# Recognition of NinG by a designed nanobody

The target was protein NinG from Bacteroidales, possibly a single domain of it: MNYKAKLDRIFSEYVRLRDSDSNGYGRCISCGKVVFWKDADAGHYVNRKHMSLRFDEKNVNLQCRSCNRFDEGNMIGYNHGLIEKYGDKVISYLDIKRHNISKIGPTEYTVLIKHYQQEVKRLKEQKGL

The starting binder was a nanobody (VHH): QVQLQESGGGLVQAGGSLRLSCAKSGRTDSIQATGWFRQAPGKEREFVAAINWNSGRTNYADSVKGRFTILRDKGMNTAYLQMNSLEPEDTAVYYCAASTLAFLRADDFDFWGQGTQVTVSS

The predicted pose of the binder on its target:
Amino acid sequence: MNYKAKLDRIFSEYVRLRDSDSNGYGRCISCGKVVFWKDADAGHYVNRKHMSLRFDEKNVNLQCRSCNRFDEGNMIGYNHGLIEKYGDKVISYLDIKRHNISKIGPTEYTVLIKHYQQEVKRLKEQKGL
Amino acid sequence: QVQLQESGGGLVQAGGSLRLSCAKSGRTDSIQATGWFRQAPGKEREFVAAINWNSGRTNYADSVKGRFTILRDKGMNTAYLQMNSLEPEDTAVYYCAASTLAFLRADDFDFWGQGTQVTVSS
């Protein structure tokens, strides 16, 4: 079982639903473009190779495919969007946490997968999706 | 799903103060922003103030900056609008609103209360 890949998929779905309104539309963290959640990506501010932040809920936000895939993540816009969303201390929070060592074992992966499966179900019910 | 209940409206003389409350109930855990809007008779509803639920970051309309303060109490699941130095032009029905988005932009709010009347007399 590839637990990391499974968590990647369900966490992406969670992030996109979390960041969408009651009709399934959200604003790209980088450029502010309104996109339908199924047509968006769950983009990482600090690269997903950093395991301490790969599944961090502040590090991963709804991002339009243009910014994420064709504008190298639009990191200037992402920085501004994070500050708008979470306040000016979020960047230092992420910078500090990226240096933490994180090793997620099979049991913790299973707990996280179940948690985000339940969250996705809850958000879909709440939004009628 | 989420229910918003305003209270604290009423009649006040110009220069006076009022404090509005907005209690949230139901499925509130997806709410990331709470705001206040107002609508005077014959006018379009306008943005007044909003607060990010987690960070406490705020946004205010220019017409109320320095006079109104939005606050939240996460333990009580309640947002407040402290309105000082009230003017007759502040007379309106005030609506509490909520958003599942973390940005404090007026067009992101999609849950609404019933409204509470604020009347400022000369």

The site joined two stretches of the target: Arg18 to Ile29, largely loop and strand, and the mostly helical Gly81 to Gly87. Helical residues from Arg122 to Lys127 completed this highly charged surface, which the nanobody met with all three binding loops, CDR1, CDR2 and CDR3. Residues are numbered sequentially along each chain, not by an antibody convention.

All structures and changes in binding were computed, not measured in a laboratory. Each variant was made from the best design so far, the incumbent, and compared with it.

## 1. Thr100→Ser and Phe103→Arg

In CDR3, Thr100 grazed target Arg18 and Ser20 to Ser22, while Phe103 rested against target Arg27, Ile29 and Glu84. Changing them to serine and arginine was predicted to be damaging. No reliable binding geometry emerged. A positive charge beside target Arg27 may have been unwelcome, but the two edits could not be judged separately.

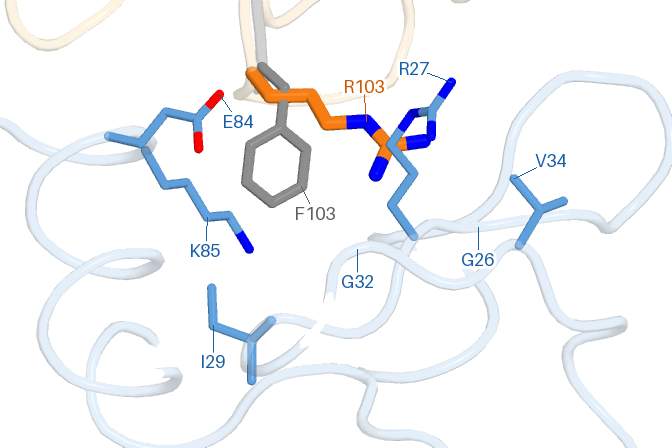
Phe103→Arg laid onto the earlier pose, with the old side chain gray, the new one orange, and target residues including Arg27, Ile29 and Glu84 blue. The close-ups each come from a single predicted structure, whose polar contacts are dashed; some don't hold up in repeat predictions, and the text doesn't count them.

## 2. Phe103→Met

Methionine alone replaced the binder ring that lay against target Arg27, Ile29 and Glu84. The calculation disfavored this variant and could not place it with confidence. Since methionine is also hydrophobic, the ring's flat, rigid shape probably mattered.

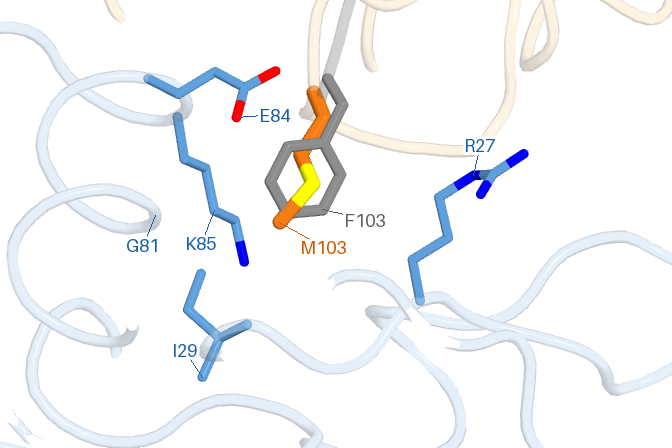
Phe103→Met beside target Arg27, Ile29, Glu84 and Lys85.

## 3. Leu101→His

Leu101 of CDR3, which leaned on target Ser20 and Asp21, became histidine. By the model, the variant was less likely to bind. Its position on the target was uncertain, though a polar ring may have fitted this loop less well than leucine's branched hydrocarbon.

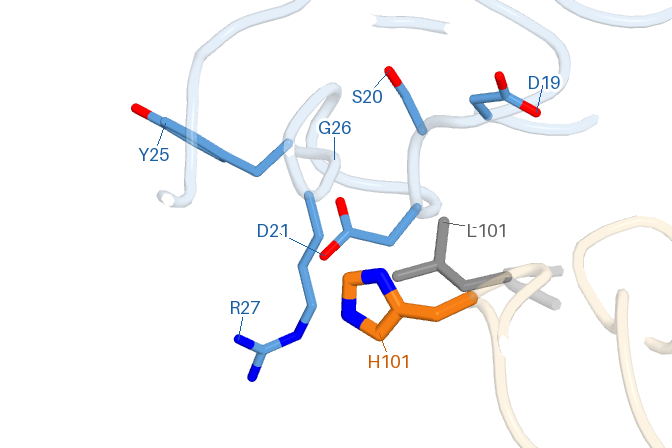
Leu101→His with target Asp19, Ser20, Asp21 and Tyr25.

## 4. Asn54→Lys

Asn54 in CDR2, which had no lasting contact with the target, was changed to lysine. The edit was predicted to be advantageous, and this variant became the incumbent. Lys54 found no steady partner either, so the contacts did not explain the gain.

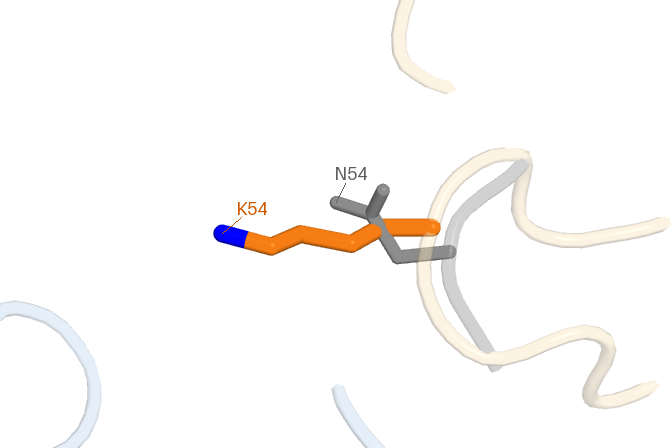
Asn54→Lys, with no target residue near enough to be drawn.

## 5. Arg57→Lys

Lysine took the place of CDR2 Arg57, which lay against target Glu84 and hydrogen-bonded to its backbone. This exchange was disfavored by the calculation, and no dependable pose was found. Positive charge alone seemed insufficient, perhaps because arginine's broad guanidinium group offers more reach and more ways to donate hydrogen bonds.

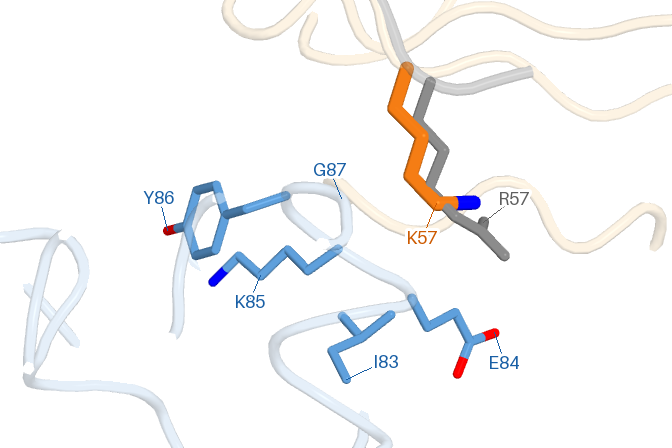
Arg57→Lys alongside target Ile83 to Gly87.

## 6. Phe103→Tyr and Asp110→Glu

Two CDR3 residues grew: Phe103, then touching target Arg27, Ile29, Glu84 and Lys85, became tyrosine, and Asp110, near the like charge of target Asp21, became glutamate. The calculation favored the pair, and both edits were carried forward.

Tyr103 kept the same neighbors. Glu110 remained near Asp21 but added a hydrogen bond to target Ser22, while binder Asp29 lost its salt bridge to target Arg122. Glutamate's longer reach may have helped, although this variant alone could not assign the credit.

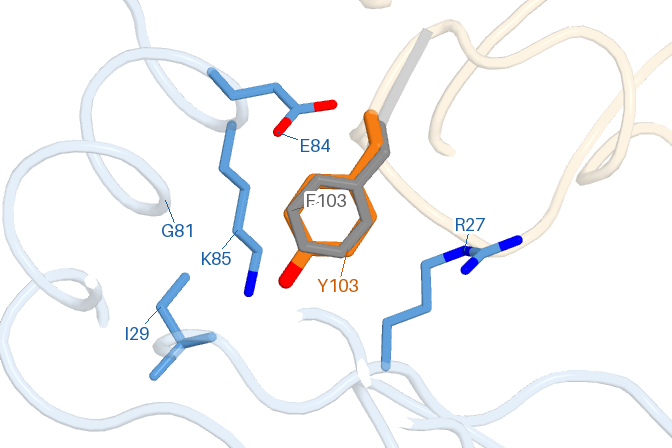
Phe103→Tyr among target Arg27, Ile29, Glu84 and Lys85.

## 7. Arg27→Pro and Ser30→Lys

In CDR1, the binder's own Arg27 hydrogen-bonded to the backbone of target Glu125 and touched Gln126, to which the backbone of binder Ser30 also bonded. With proline and lysine in their places, the model judged binding less likely.

Pro27 made no persistent contact, whereas Lys30 lay against Gln126 and bonded to its backbone. The lost arginine contacts or proline's constraint on the loop could have been responsible, but lysine could not be cleared.

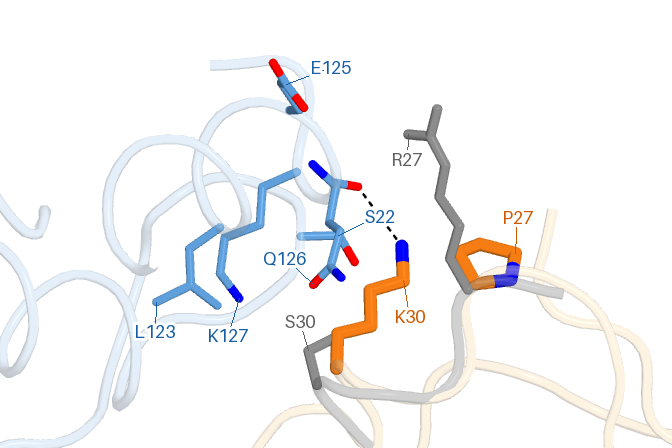
Arg27→Pro and Ser30→Lys near target Glu125, Gln126 and Lys127.

## 8. Thr100→Val

In the incumbent, Thr100 hydrogen-bonded to the backbone of target Ser20 and rested on Lys127. Its replacement by valine, similar in shape but without a hydroxyl, was predicted to be damaging.

Val100 touched target Asp21 and Lys127. Elsewhere, binder Leu101 reached target Asp19, and binder Asp29 and Asp107 gained salt bridges to target Arg122 and Arg27, respectively. These additions apparently did not make up for a side chain unable to hydrogen-bond in polar surroundings.

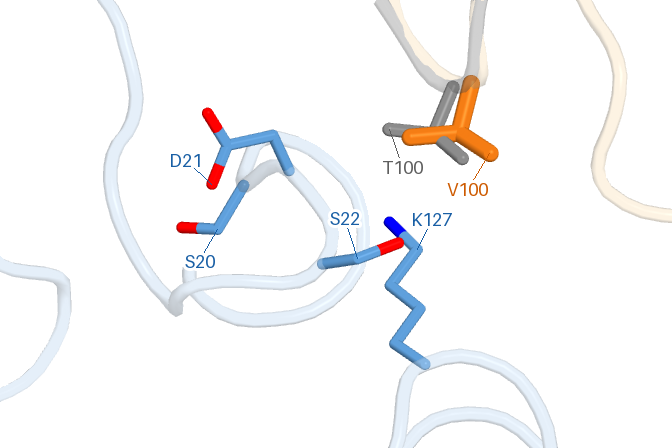
Thr100→Val with target Ser20, Asp21, Ser22 and Lys127.

## 9. Asn52→Glu

Asn52 of CDR2, hydrogen-bonded to the backbone of target Lys85, became glutamate. The variant was far less likely to bind, by the model, and had no convincing pose. If the asparagine amide had been donating to a backbone carbonyl, a carboxylate would have removed that bond and set two acceptors face to face.

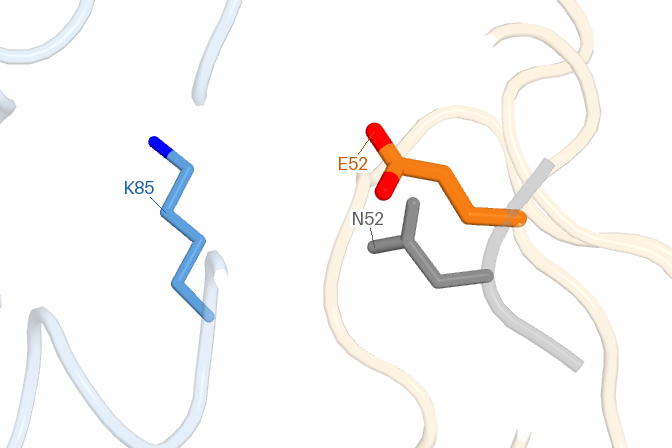
Asn52→Glu next to target Lys85.

## 10. Tyr103→Arg

Arginine replaced binder Tyr103 on the patch formed by target Arg27, Ile29, Glu84 and Lys85. The calculation strongly disfavored the edit, leaving the complex poorly defined. A flexible cation probably sacrificed ring packing while meeting repulsion from Arg27 and Lys85, despite the nearby glutamate.

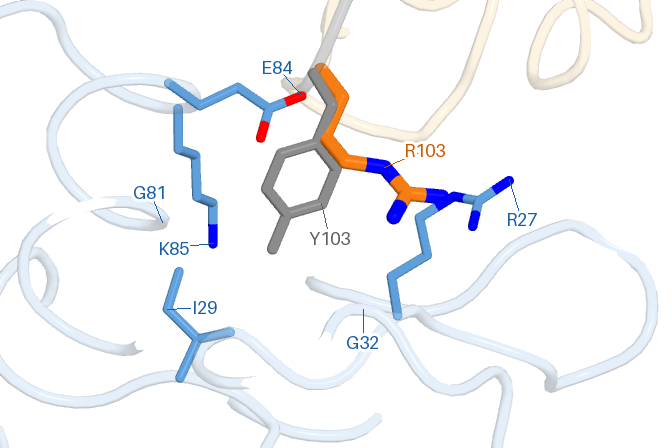
Tyr103→Arg laid onto the earlier pose, with target Arg27, Ile29, Glu84 and Lys85.

## 11. Ala102→Asp and Phe111→His

Within CDR3, Ala102 sat against target Lys85, and Phe111 only brushed target Ser22. Introducing aspartate and histidine together was predicted to be severely damaging. No trustworthy arrangement remained to inspect. Burying a carboxylate where a methyl had fitted may have been costly even beside lysine, or histidine may have unsettled the loop.

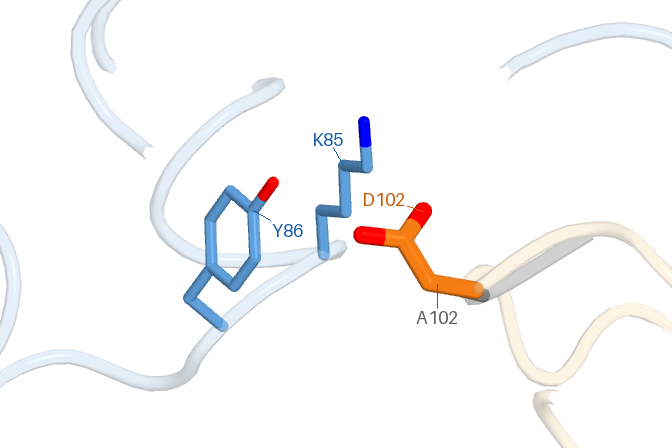
Ala102→Asp laid onto the earlier pose, beside target Lys85 and Tyr86.

## 12. Arg57→Thr

Binder Arg57, which held target Glu84 through packing and a backbone hydrogen bond, was shortened to threonine. By the model, binding became less likely. Thr57 merely skimmed target Glu84, Tyr86 and Gly87, although binder Ser55 and Leu101 gained contact with target Tyr86 and Asp21, respectively. Together with the lysine variant, this suggested a need for arginine's particular reach and bonding geometry.

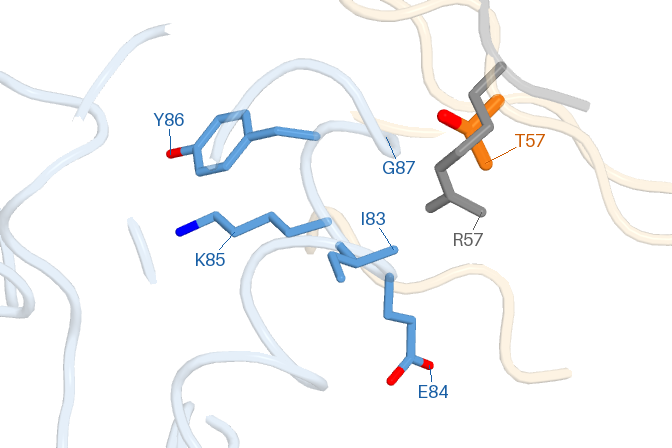
Arg57→Thr facing target Ile83 to Gly87.

## 13. Thr100→Tyr

Tyrosine replaced binder Thr100, the partner of target Lys127 and the Ser20 backbone. The edit was predicted to be highly advantageous, and the variant became the incumbent.

Tyr100 gave up the Ser20 bond but spread across target Asp21, Ser22 and Lys127 and hydrogen-bonded to the backbone of Gln126. Binder Ser30 gained hydrogen bonds to target Arg122 and Gln126, and binder Glu110 settled against Asp21. Tyrosine probably bridged the target's loop and helix by combining a broad ring with the hydroxyl that valine lacked.

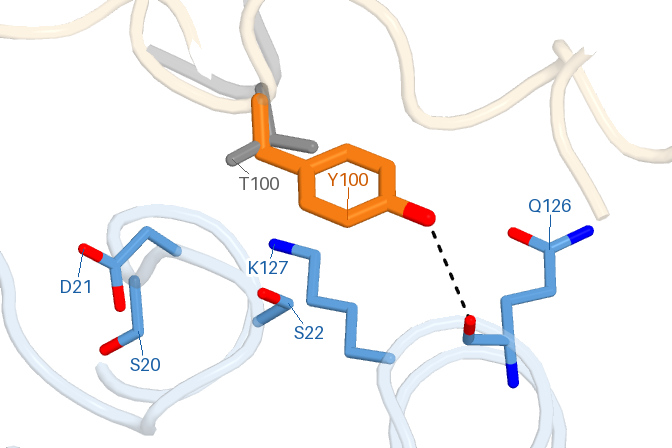
Thr100→Tyr amid target Ser20, Asp21, Ser22, Gln126 and Lys127.

## 14. Tyr103→Gln

Binder Tyr103, still seated on target Arg27, Ile29, Glu84 and Lys85, was changed to glutamine. This variant was heavily disfavored by the calculation and could not be positioned reliably. Glutamine is neutral, so losing the ring seemed costly even without added charge.

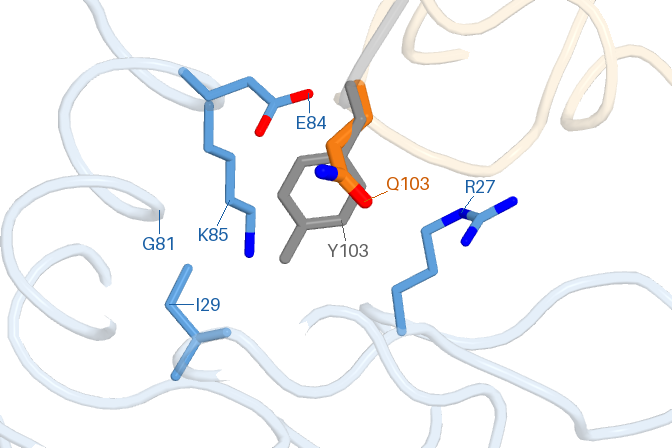
Tyr103→Gln laid onto the earlier pose, near target Arg27, Ile29, Glu84 and Lys85.

## 15. Tyr103→Met

Methionine was substituted for binder Tyr103 on the same target patch. The model made this variant much less likely to bind, with no well-defined pose. As in the second variant, a flexible hydrophobic chain appeared unable to stand in for an aromatic face.

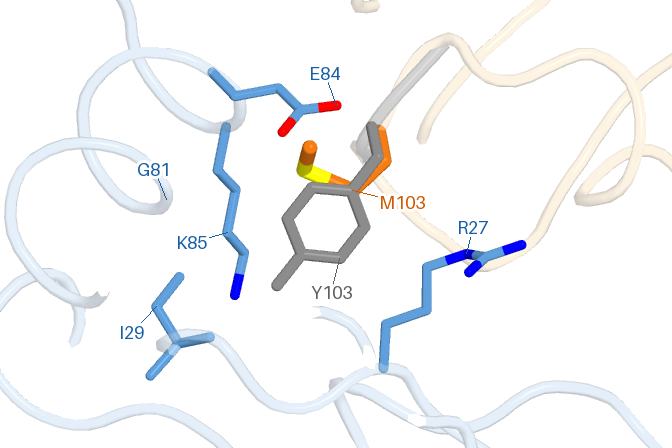
Tyr103→Met laid onto the earlier pose, among target Arg27, Ile29, Glu84 and Lys85.

## 16. Tyr103→Trp and Asp108→Gly

Binder Tyr103 became tryptophan on that patch, while CDR3 Asp108, which lay against target Arg27 in a salt bridge, became glycine. The pair was predicted to be tolerated, with no clear change, and the incumbent stayed.

Trp103 kept the tyrosine's contacts and added target Gly81, whereas Gly108 had no steady partner. Binder Asn52 lost its bond to the target Lys85 backbone. In CDR1, Asp29 and Ser30 traded their hydrogen bonds with target Gln126 for a backbone bond and packing, respectively, and binder Arg27 bonded to the target Glu125 backbone. Gains may have offset losses, or each edit may have mattered little.

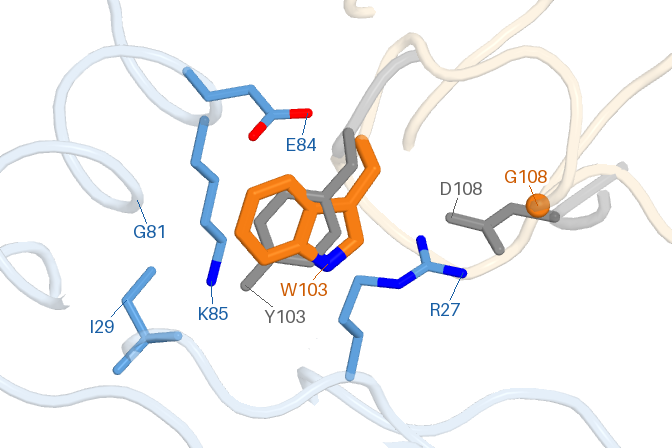
Tyr103→Trp and Asp108→Gly with target Arg27, Ile29, Gly81, Glu84 and Lys85.

## 17. Tyr103→Phe

Returning binder Tyr103 to phenylalanine removed only the hydroxyl from the ring touching target Arg27, Ile29, Glu84 and Lys85. The calculation neither favored nor disfavored the edit, and tyrosine was retained. Phe103 made the same contacts, so the hydroxyl seemed dispensable. This pointed to Asp110→Glu as the likelier source of the sixth variant's gain, although position 100 had since changed.

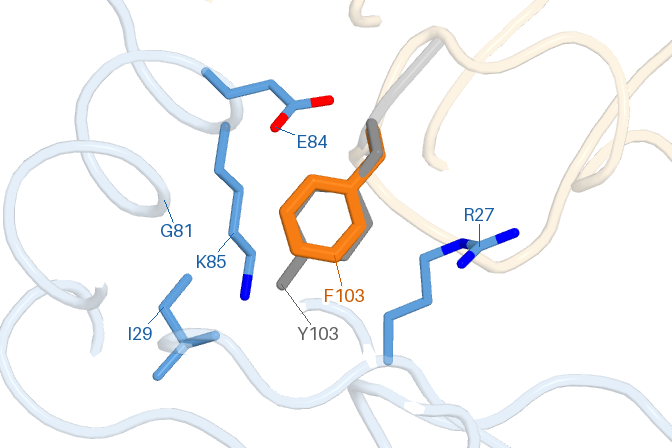
Tyr103→Phe against target Arg27, Ile29, Glu84 and Lys85.

## The final design and the target's preferences

The best design was variant 13, carrying Asn54→Lys, Thr100→Tyr, Phe103→Tyr and Asp110→Glu. By the model, it was far more likely to bind than the starting nanobody, and its interface was predicted with confidence.

Its sequence was: QVQLQESGGGLVQAGGSLRLSCAKSGRTDSIQATGWFRQAPGKEREFVAAINWKSGRTNYADSVKGRFTILRDKGMNTAYLQMNSLEPEDTAVYYCAASYLAYLRADDFEFWGQGTQVTVSS

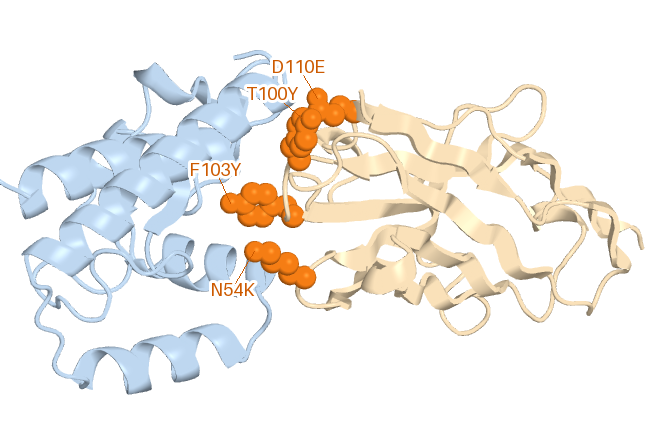
The final complex, with the target pale blue, the binder pale orange, and side chains that differ from the start as orange spheres.

The predictions favored two aromatic anchors in CDR3. Position 103 called for a ring against target Arg27, Ile29, Glu84 and Lys85: phenylalanine or tyrosine, with tryptophan tolerated in a paired edit. At position 100, tyrosine was preferred, linking the target's Asp21–Ser22 loop to Gln126 and Lys127.

Around these anchors, the calculation favored keeping binder Leu101 on the target loop, and Asn52 and Arg57 bonded to the target backbone at Lys85 and Glu84. Binder Glu110 probably helped by reaching target Ser22, while the benefit of Lys54 remained unexplained. Support for keeping binder Arg27, Ser30, Ala102 and Phe111 came only from paired edits.

The predictions argued against nonaromatic residues at binder position 103, valine at 100, histidine at 101, glutamate at 52, and lysine or threonine at 57. For all its charge, this surface appeared to reward well-fitted rings and hydrogen bonds to its backbone more than simple pairing of opposite charges.